Interviewer: A cysteine sits on a strand within this site, on a metallopeptidase family protein from Clostridia. The binder is an antibody Fv, numbered sequentially along each chain.

Target: MSVISIERFGDILDELAQELPGEFYDELNLGVCLEPSPKLHPQARGNDLYILGEYSCSSMGRGVVIYYGSFERLFGDLSEDGLKDEIRKTLRHEFRHHMEGRAGERGLEIEDENNLKGYLNS

Starting binder: VH: EVQLQESGAELVRPGTSVKMSCKAAGYTFTKYFMGWVKQRPGHGLEWIGDINPRNGGTNYNEKFKGKATLTADTSSSTAYMQLSSLTSEDSALYYCARHKGTYLRIFAYWGQGTLVTVSA VL: DIVMTQSPASLSASVGETVTITCRASENIYLNLTWYQQKQGKSPQLLVYNRDHLAEGVPSRFSGSGSGTQFSLKINSLQPEDFGSYYCQHNHFAFRTFGTGTKLEIK

The two are predicted to dock like this:
């Protein structure tokens, strides 16, 4: 079981979310949401394939979900610093989906894509 | 100690608008989302929407889009909800409720409620 | 979306009894269930989240259970302060739906 509380996890997540430039939050009206429950991957054969985060685009809008329970199940043995690295990877991956989706809807993908790839991969 | 103080009861006419407030104390206002909940007898509790006071971002229940408008004033640590085009269906007790933690969308602290009565 | 149905709508019980209140979701919500308690004339208060996590200050005589579409709140050895209304809520991502409520009255 994770030794880190969901409240502490949320504080770390907020710190990591603030590392991202403000424009990454454009059109992300649902923001970042932290779910207590794990999410088992539909193709999991056992309790070993969990979804850590999701990017959602629906009639309610666009948002990023982070599953605390999935981190607890997969990374409960990590130090806090190790866990923070995994949360950072997950959060940035979901924001990459957001940035790629927005670029397609805006129609000028080539000019923005190069700059965003550089930032997201740094 | 977290405290949420809502504005006083409102008696209003159909077709008008009303704006209520929720003043927060005892915590960093911009760290937590603020939600709003409607309660009518026989209809239980209904979630209206949330606001992120840090950036003003909102998320509405589809049923309340166009009806409710959420805003926040960080300088006064106050969240607001405006209800427009009032009808008798809008007569209810309205709560503000702060989320349990950063990005945790569970209502841990509640205001005392604002009673809105829409009467011809 | 998701419809949350509670039963019973009203329940009478005596101090010292054990009661169970149920909440059914119209589709799988995994463990994303929260319970609130509302005493007469007061605001709701968080009781249980993530199916079985007790909120701060909630006595251990309360327990939540279930998964998927069927959930229960159990109150062992009722105390006078436990009477009031109880609401379940699912909370997944940005969506929140409250149950219909259960009023727990003293017999």
């Amino acid at each position: 079981m994770s030794v880190i509380s969901i409240e502490r996890f949320g504080d770390i997540l907020d710190e990591l979310a603030q590392e991202l430039p403000g424009e990454f939050y454009d059109e992300l009206n649902l923001g970042v949401c932290l779910e207590p429950s794990p999410k088992l991957h539909p193709q999991a054969r056992g309790n070993d394939l969990y979804i850590l985060g999701e990017y959602s685009c629906s009639s309610m809008g666009r948002g990023v979900v982070i599953y605390y329970g999935s981190f607890e199940r997969l990374f409960g043995d990590l130090s806090e610093d190790g866990l923070k690295d995994e949360i950072r990877k997950t959060l940035r991956h979901e924001f990459r989906h957001h940035m790629e989706g927005r670029a397609g809807e805006r129609g000028l993908e080539i000019e923005d894509e190069n700059n965003l790839k550089g930032y997201l991969n740094s | 100690e977290v405290q949420l103080q809502e504005s006083g009861a409102e008696l209003v006419r159909p077709g008008t608008s009303v704006k209520m407030s929720c003043k927060a104390a005892g915590y960093t206002f911009t760290k937590y989302f603020m939600g709003w909940v409607k309660q009518r007898p026989g209809h239980g509790l209904e979630w209206i929407g949330d606001i992120n006071p840090r950036n003003g971002g909102t998320n509405y229940n589809e049923k309340f889009k166009g009806k409710a408008t959420l805003t926040a004033d960080t300088s006064s640590s106050t969240a607001y909800m405006q209800l427009s085009s009032l009808t008798s269906e809008d007569s209810a007790l309205y709560y503000c409720a702060r989320h349990k933690g950063t990005y945790l969308r569970i209502f841990a602290y509640w205001g005392q409620g604002t009673l809105v009565t829409v009467s011809a | 979306d998701i419809v949350m149905t509670q039963s019973p709508a009203s329940l009478s019980a005596s101090v010292g009894e054990t009661v169970t209140i149920t909440c059914r979701a119209s589709e799988n919500i995994y463990l994303n269930l929260t319970w609130y308690q509302q005493k007469q004339g007061k605001s709701p208060q968080l009781l249980v989240y993530n199916r079985d996590h007790l909120a701060e200050g909630v006595p251990s005589r309360f327990s939540g259970s279930g998964s998927g579409t069927q959930f229960s709140l159990k109150i062992n050895s009722l105390q006078p302060e436990d009477f009031g209304s109880y609401y379940c809520q699912h909370n997944h991502f940005a969506f929140r739906t409250f149950g219909t409520g259960t009023k727990l009255e003293i017999k």

What are your answers based on?

Designer: The structures and the changes in binding are all computed, not measured.

Interviewer: Heavy-chain Thr58 grazes target Asn29, and light-chain Ala94 rests on target Leu30. Does Thr58Ser/Ala94Phe retain less affinity than the parent sequence?

Designer: No, it is predicted to hold more, and becomes the parent sequence. The pose shifts, the serine makes a backbone hydrogen bond to target Asn29, and the phenylalanine covers target Leu30, Cys33, Ser56, Gly63 and Val65. Burying that largely nonpolar patch probably helps, though neither swap is isolated.

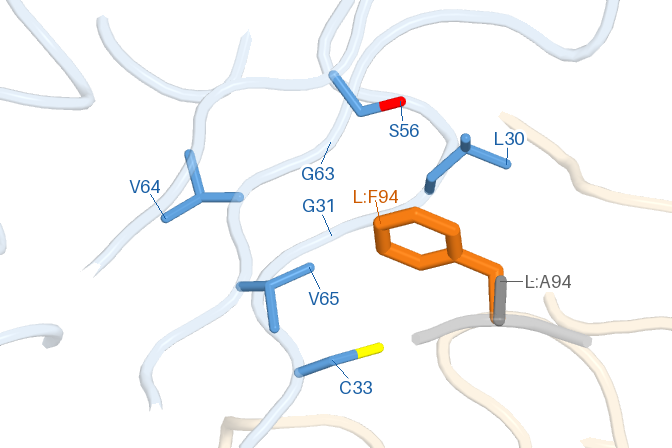
Light-chain Ala94Phe by target Leu30, Cys33 and Val65, with the old side chain gray, the new orange and the target blue. Dashes in these pictures mark polar contacts in a single prediction; the text goes by what most predictions agree on, which may be fewer bonds.

Interviewer: Heavy-chain Asn52 skims target Tyr25; heavy-chain Thr102 hydrogen-bonds to target Asp14 and touches Gln18. Would Asn52Tyr/Thr102Ile tighten or loosen the grip?

Designer: Likely neither, as modelled, so the parent sequence stays. The tyrosine meets target Gly31, while the isoleucine touches Asp14 without hydrogen bonds. Added packing may offset lost polar contacts.

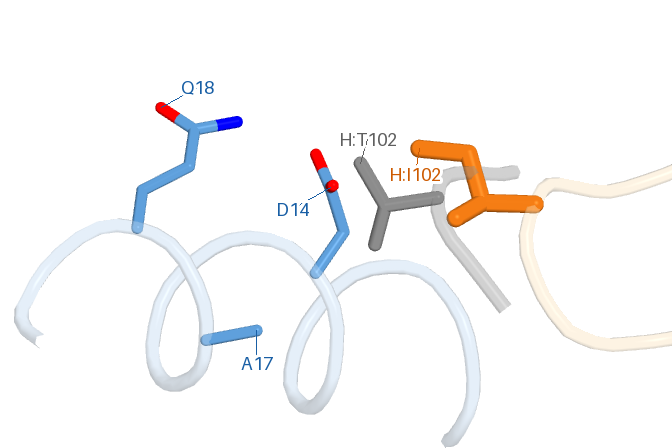
Heavy-chain Thr102Ile by target Asp14, Ala17 and Gln18.

Interviewer: Heavy-chain Phe33 lies against target Gly31; light-chain Asn32 hydrogen-bonds to target Glu35 and touches Pro36. Does Phe33Gln/Asn32Tyr make the binder stick better?

Designer: No, predicted binding is far worse. The mutant cannot be placed reliably, so contacts offer no explanation.

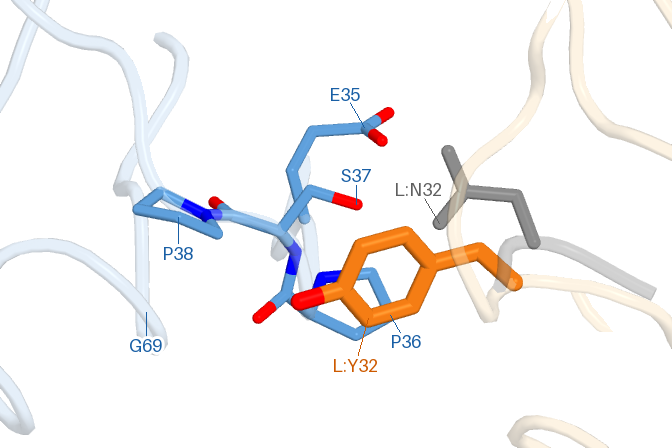
Light-chain Asn32Tyr, overlaid on the parent pose, by target Glu35, Pro36 and Ser37.

Interviewer: Light-chain Phe94 covers the target's Cys33 patch, and light-chain Phe95 touches target Met60. Is Phe94Ile/Phe95Gly a tighter or looser binder?

Designer: Looser, by prediction. The isoleucine touches target Met60 instead of the patch, and the glycine makes no lasting contact. Uncovering the patch is a plausible cost.

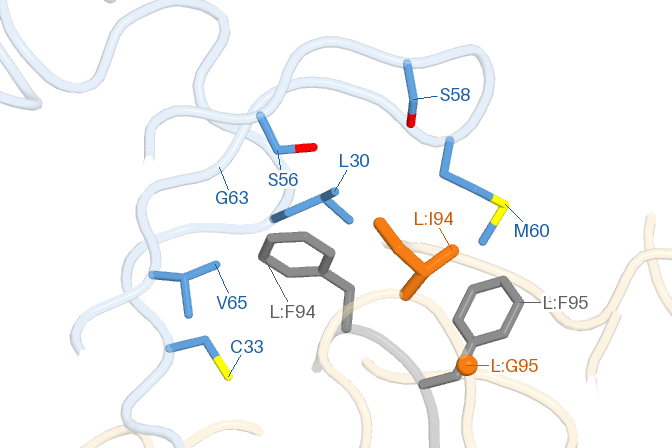
Light-chain Phe94Ile/Phe95Gly by target Leu30, Cys33 and Met60.

Interviewer: Heavy-chain Lys31 has no stable partner in the parent sequence, and light-chain Tyr30 leans on target Ser37. How would Lys31Met/Tyr30Pro change engagement?

Designer: It weakens modelled engagement. The methionine reaches target Gln18, but the proline scarcely meets Ser37 and may also distort its own loop.

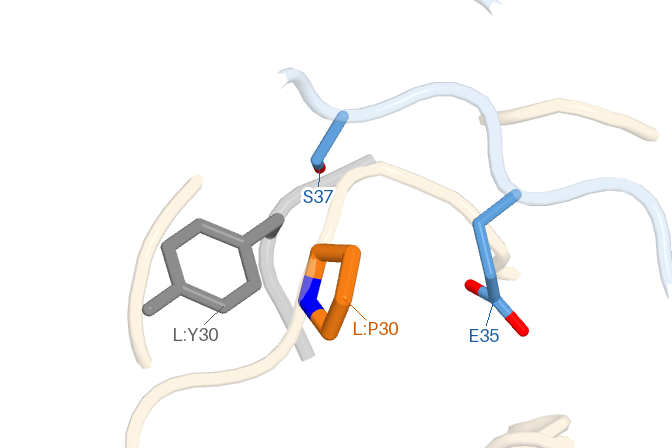
Light-chain Tyr30Pro by target Glu35 and Ser37.

Interviewer: Heavy-chain Ser58 has its backbone bond to target Asn29, and light-chain Asn50 touches target Ile6. Does Ser58Glu/Asn50Asp retain less affinity?

Designer: Yes, it is predicted to retain less. The backbone bond survives, but the aspartate only brushes target Ile6. Extra negative charge may suit this acidic target poorly.

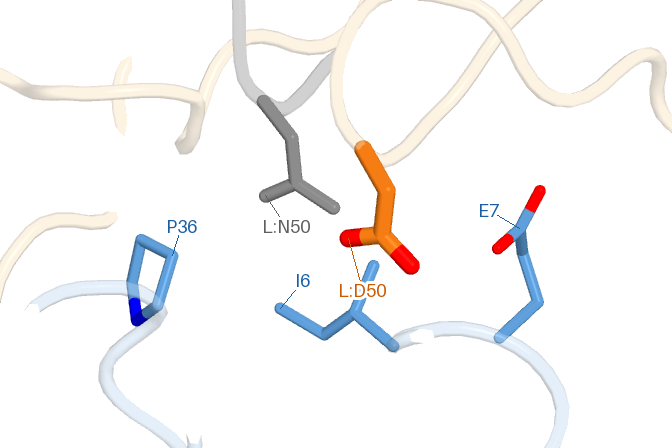
Light-chain Asn50Asp by target Ile6, Glu7 and Pro36.

Interviewer: Heavy-chain Arg105 grazes target Ile6 and Leu34. Light-chain Phe93 contacts target Glu35, Val65 and Tyr67, with a backbone bond to Glu35. Would Arg105Lys/Phe93Leu tighten or loosen the grip?

Designer: Tighten it, as computed, and this becomes the parent sequence. The lysine hydrogen-bonds to target Leu34's backbone, while the leucine gives up only Tyr67. The smaller side chains may fit the target strand better.

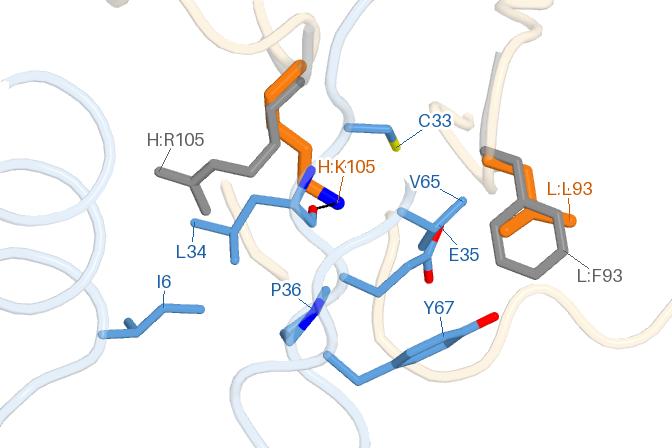
Light-chain Phe93Leu and heavy-chain Arg105Lys by target Leu34, Glu35 and Val65.

Interviewer: Heavy-chain Gly57 skims target Asn29, and light-chain Asn32 still holds target Glu35 and Pro36. Does Gly57Ser/Asn32Gln improve sticking?

Designer: No, predicted binding worsens. The glutamine adds hydrogen bonds to target Ser37, but the serine finds no partner, and its loop loses bonds to target Gly22, Tyr25 and Asn29. That loop may need glycine's flexibility.

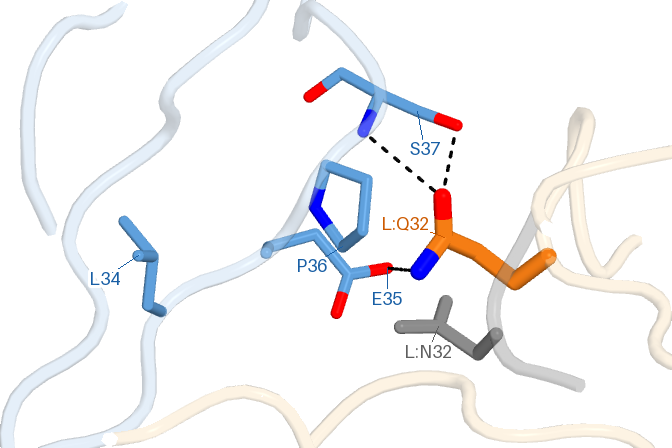
Light-chain Asn32Gln by target Glu35, Pro36 and Ser37.

Interviewer: Heavy-chain Leu104 pairs backbones with target Val32; light-chain Leu93 lies against target Glu35 and Val65. Is Leu104Arg/Leu93Thr tighter or looser?

Designer: Far looser, as modelled. The arginine gains a salt bridge with target Asp11, but the Val32 pairing goes, and the threonine keeps only the backbone bond to Glu35. The new charge pair apparently cannot repay those losses.

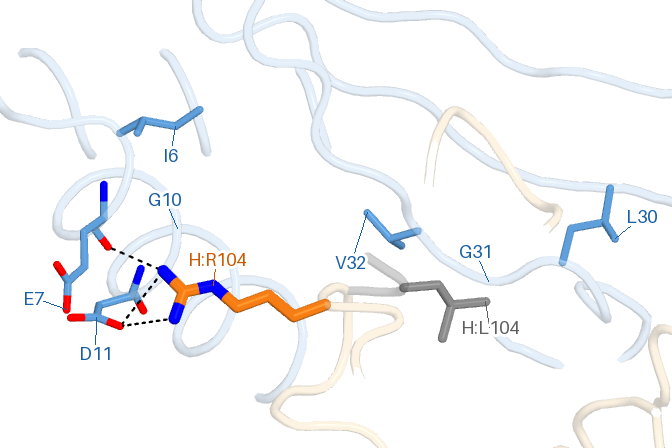
Heavy-chain Leu104Arg by target Glu7, Asp11 and Val32.

Interviewer: Heavy-chain Lys31 now touches target Gln18, and light-chain Phe94 covers the target's Cys33 patch. How would Lys31Ser/Phe94Gln change engagement?

Designer: It greatly weakens predicted engagement, and no dependable pose emerges. A polar amide may suit the patch badly, but there are no contacts to confirm that.

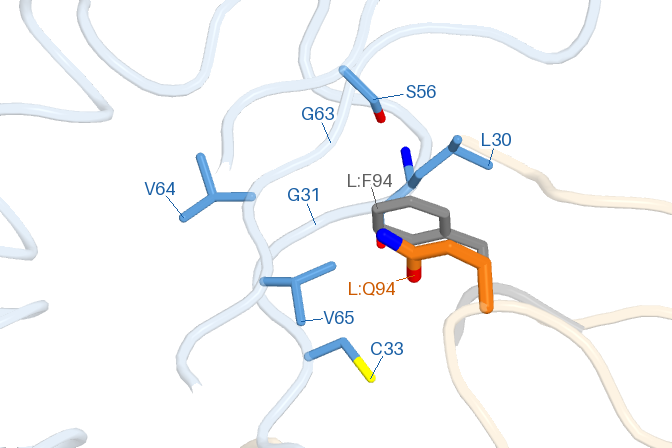
Light-chain Phe94Gln by target Leu30, Cys33 and Val65.

Interviewer: Heavy-chain Tyr32 brushes target Gln18; light-chain His53 touches target Ile6 and hydrogen-bonds to Glu7. Does Tyr32His/His53Phe retain less affinity?

Designer: Yes, less is expected. Neither new residue holds a contact. Phenylalanine cannot replace histidine's hydrogen bond, which may matter even though heavy-chain Lys100 gains a salt bridge to target Glu7.

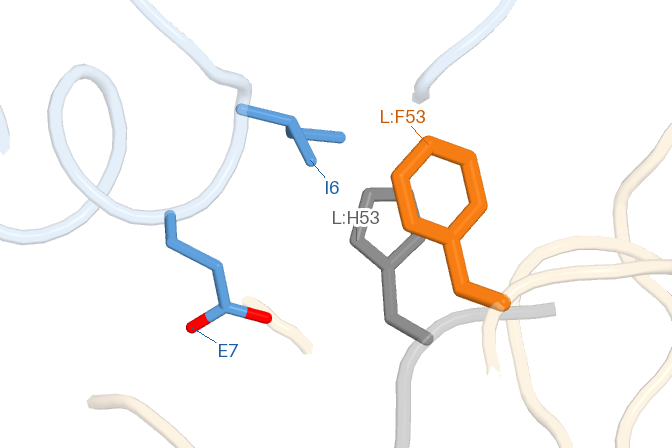
Light-chain His53Phe by target Ile6 and Glu7.

Interviewer: Heavy-chain Leu104 pairs with target Val32's backbone, and light-chain Phe95 meets target Met60. Would Leu104Gln/Phe95Val tighten or loosen the grip?

Designer: Probably neither, by prediction, so the parent sequence stands. The valine keeps target Met60. The glutamine loses contact, but heavy-chain Tyr103 gains hydrogen bonds to target Asp14 and Leu34, perhaps compensating.

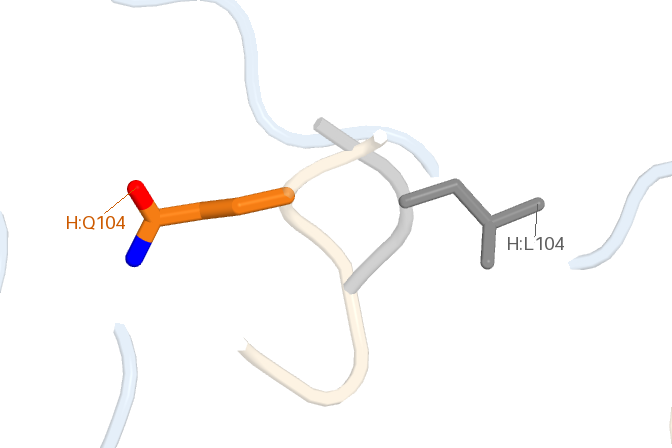
Heavy-chain Leu104Gln, with the parent overlaid on the new pose and no target residue close enough to draw.

Interviewer: Heavy-chain Lys31 and Thr102 touch target Gln18, and the threonine also bonds to target Asp14. Heavy-chain Tyr103 contacts target Gly10, Leu13, Asp14, Val32 and Leu34, while heavy-chain Leu104 has its backbone pairing. Does Lys31Arg/Thr102Pro/Tyr103His/Leu104Phe stick better?

Designer: Yes, predicted binding improves, making this the parent sequence. The arginine forms a salt bridge with target Asp14 and a hydrogen bond with Gln18, and the proline rests on Asp14. The histidine hydrogen-bonds to target Asp14 and the Val32 and Leu34 backbones, while the phenylalanine covers Ile6, Gly10 and Leu34. Together they seem to clasp the target's helix and strand, though no single swap can take the credit.

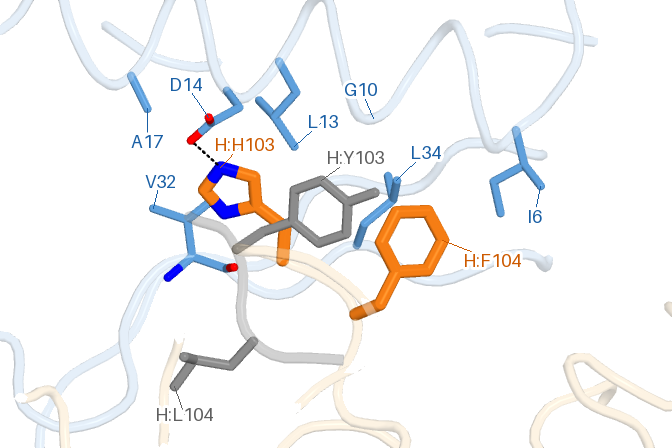
Heavy-chain Tyr103His/Leu104Phe by target Ile6, Asp14, Val32 and Leu34.

Interviewer: Light-chain Tyr49, in the framework, hydrogen-bonds to target Glu7, and light-chain Phe94 remains on its patch. Is Tyr49Gln/Phe94Ile tighter or looser?

Designer: Much looser, as computed. The glutamine hardly reaches target Glu7, and the isoleucine again leaves the patch for Met60. Both losses may contribute.

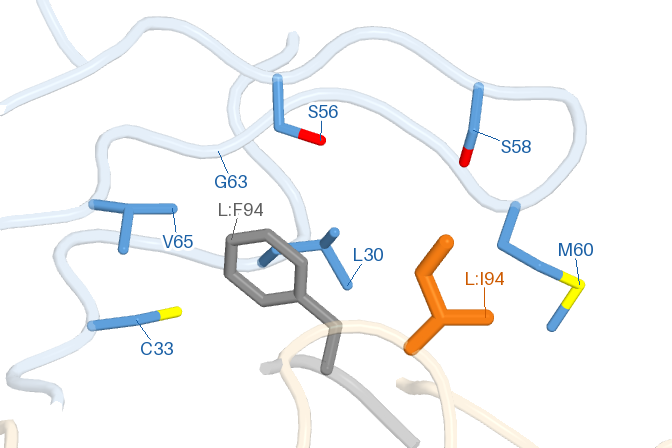
Light-chain Phe94Ile by target Cys33, Met60 and Val65.

Interviewer: Heavy-chain Phe33 skims target Asn29, Leu30 and Gly31; light-chain Phe94 covers target Leu30, Cys33, Gly63 and Val65. How would Phe33Tyr/Phe94Met change engagement?

Designer: It sharply weakens modelled engagement. The tyrosine bonds to the target's Asn29 and Gly31 backbones, and the methionine keeps the patch except Val65. A flat ring may fit there better, but these modest changes hardly explain so large a drop.

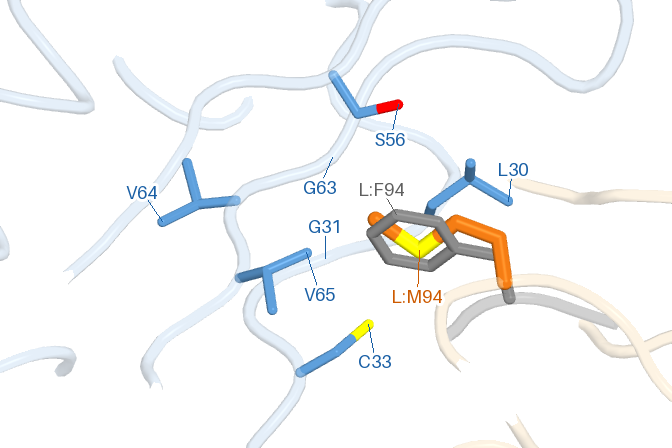
Light-chain Phe94Met by target Leu30, Cys33 and Val65.

Interviewer: Heavy-chain Lys100 grazes target Glu7; light-chain Asn32 bonds to target Glu35 and touches Pro36. Does Lys100Asn/Asn32Lys retain less affinity?

Designer: Yes, far less is predicted. The new asparagine has no stable partner, and the new lysine forms a salt bridge with target Glu35. Hydrogen bonds vanish between heavy-chain Arg31 and target Gln18, and between light-chain Leu31 and target Ser37, suggesting a disturbed fit.

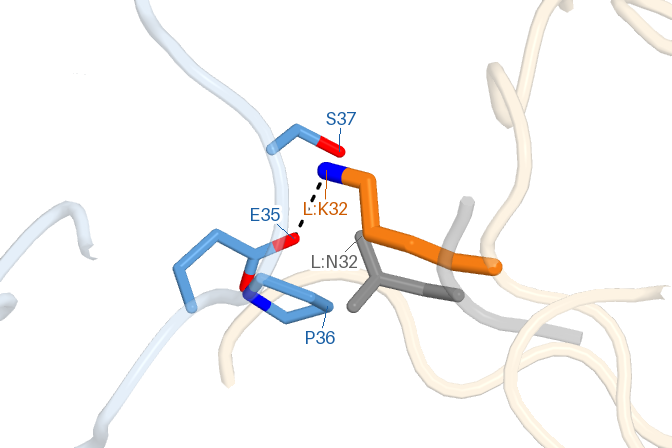
Light-chain Asn32Lys by target Glu35, Pro36 and Ser37.

Interviewer: Which design comes out best overall?

Designer: The one with heavy-chain Lys31Arg/Thr58Ser/Thr102Pro/Tyr103His/Leu104Phe/Arg105Lys and light-chain Phe93Leu/Ala94Phe. Its predicted binding is far better than at the start, and its interface is confidently modelled.

Its sequence: VH: EVQLQESGAELVRPGTSVKMSCKAAGYTFTRYFMGWVKQRPGHGLEWIGDINPRNGGSNYNEKFKGKATLTADTSSSTAYMQLSSLTSEDSALYYCARHKGPHFKIFAYWGQGTLVTVSA VL: DIVMTQSPASLSASVGETVTITCRASENIYLNLTWYQQKQGKSPQLLVYNRDHLAEGVPSRFSGSGSGTQFSLKINSLQPEDFGSYYCQHNHLFFRTFGTGTKLEIK

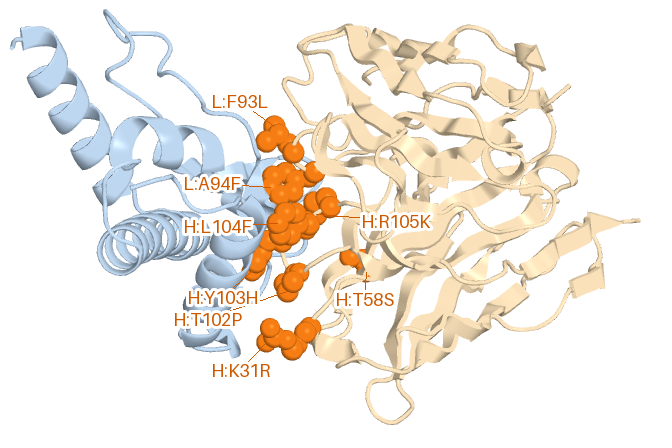
The whole final complex, target pale blue and binder pale orange, with side chains that differ from the start as orange spheres.

Interviewer: What does this target want from a binder?

Designer: The predictions favor phenylalanine at light-chain 94, over target Leu30, Cys33, Gly63 and Val65. Nonpolar residues flank it: leucine at light-chain 93, and phenylalanine or perhaps valine at 95, against target Met60. Asparagine at light-chain 32 and tyrosine at 49 supply hydrogen bonds to target Glu35 and Glu7.

On the heavy chain, they favor arginine at 31, proline at 102 and histidine at 103 around target Asp14, with phenylalanine at 104 on target Ile6 and Leu34. Heavy-chain Ser58 and Lys105 add backbone contacts at target Asn29 and Leu30.

Because the swaps come in groups, the cautions are tentative. The predictions disfavor replacing light-chain Phe94 or heavy-chain Gly57, enlarging light-chain Asn32, adding acidic residues, and gaining a salt bridge at the expense of existing packing and hydrogen bonds.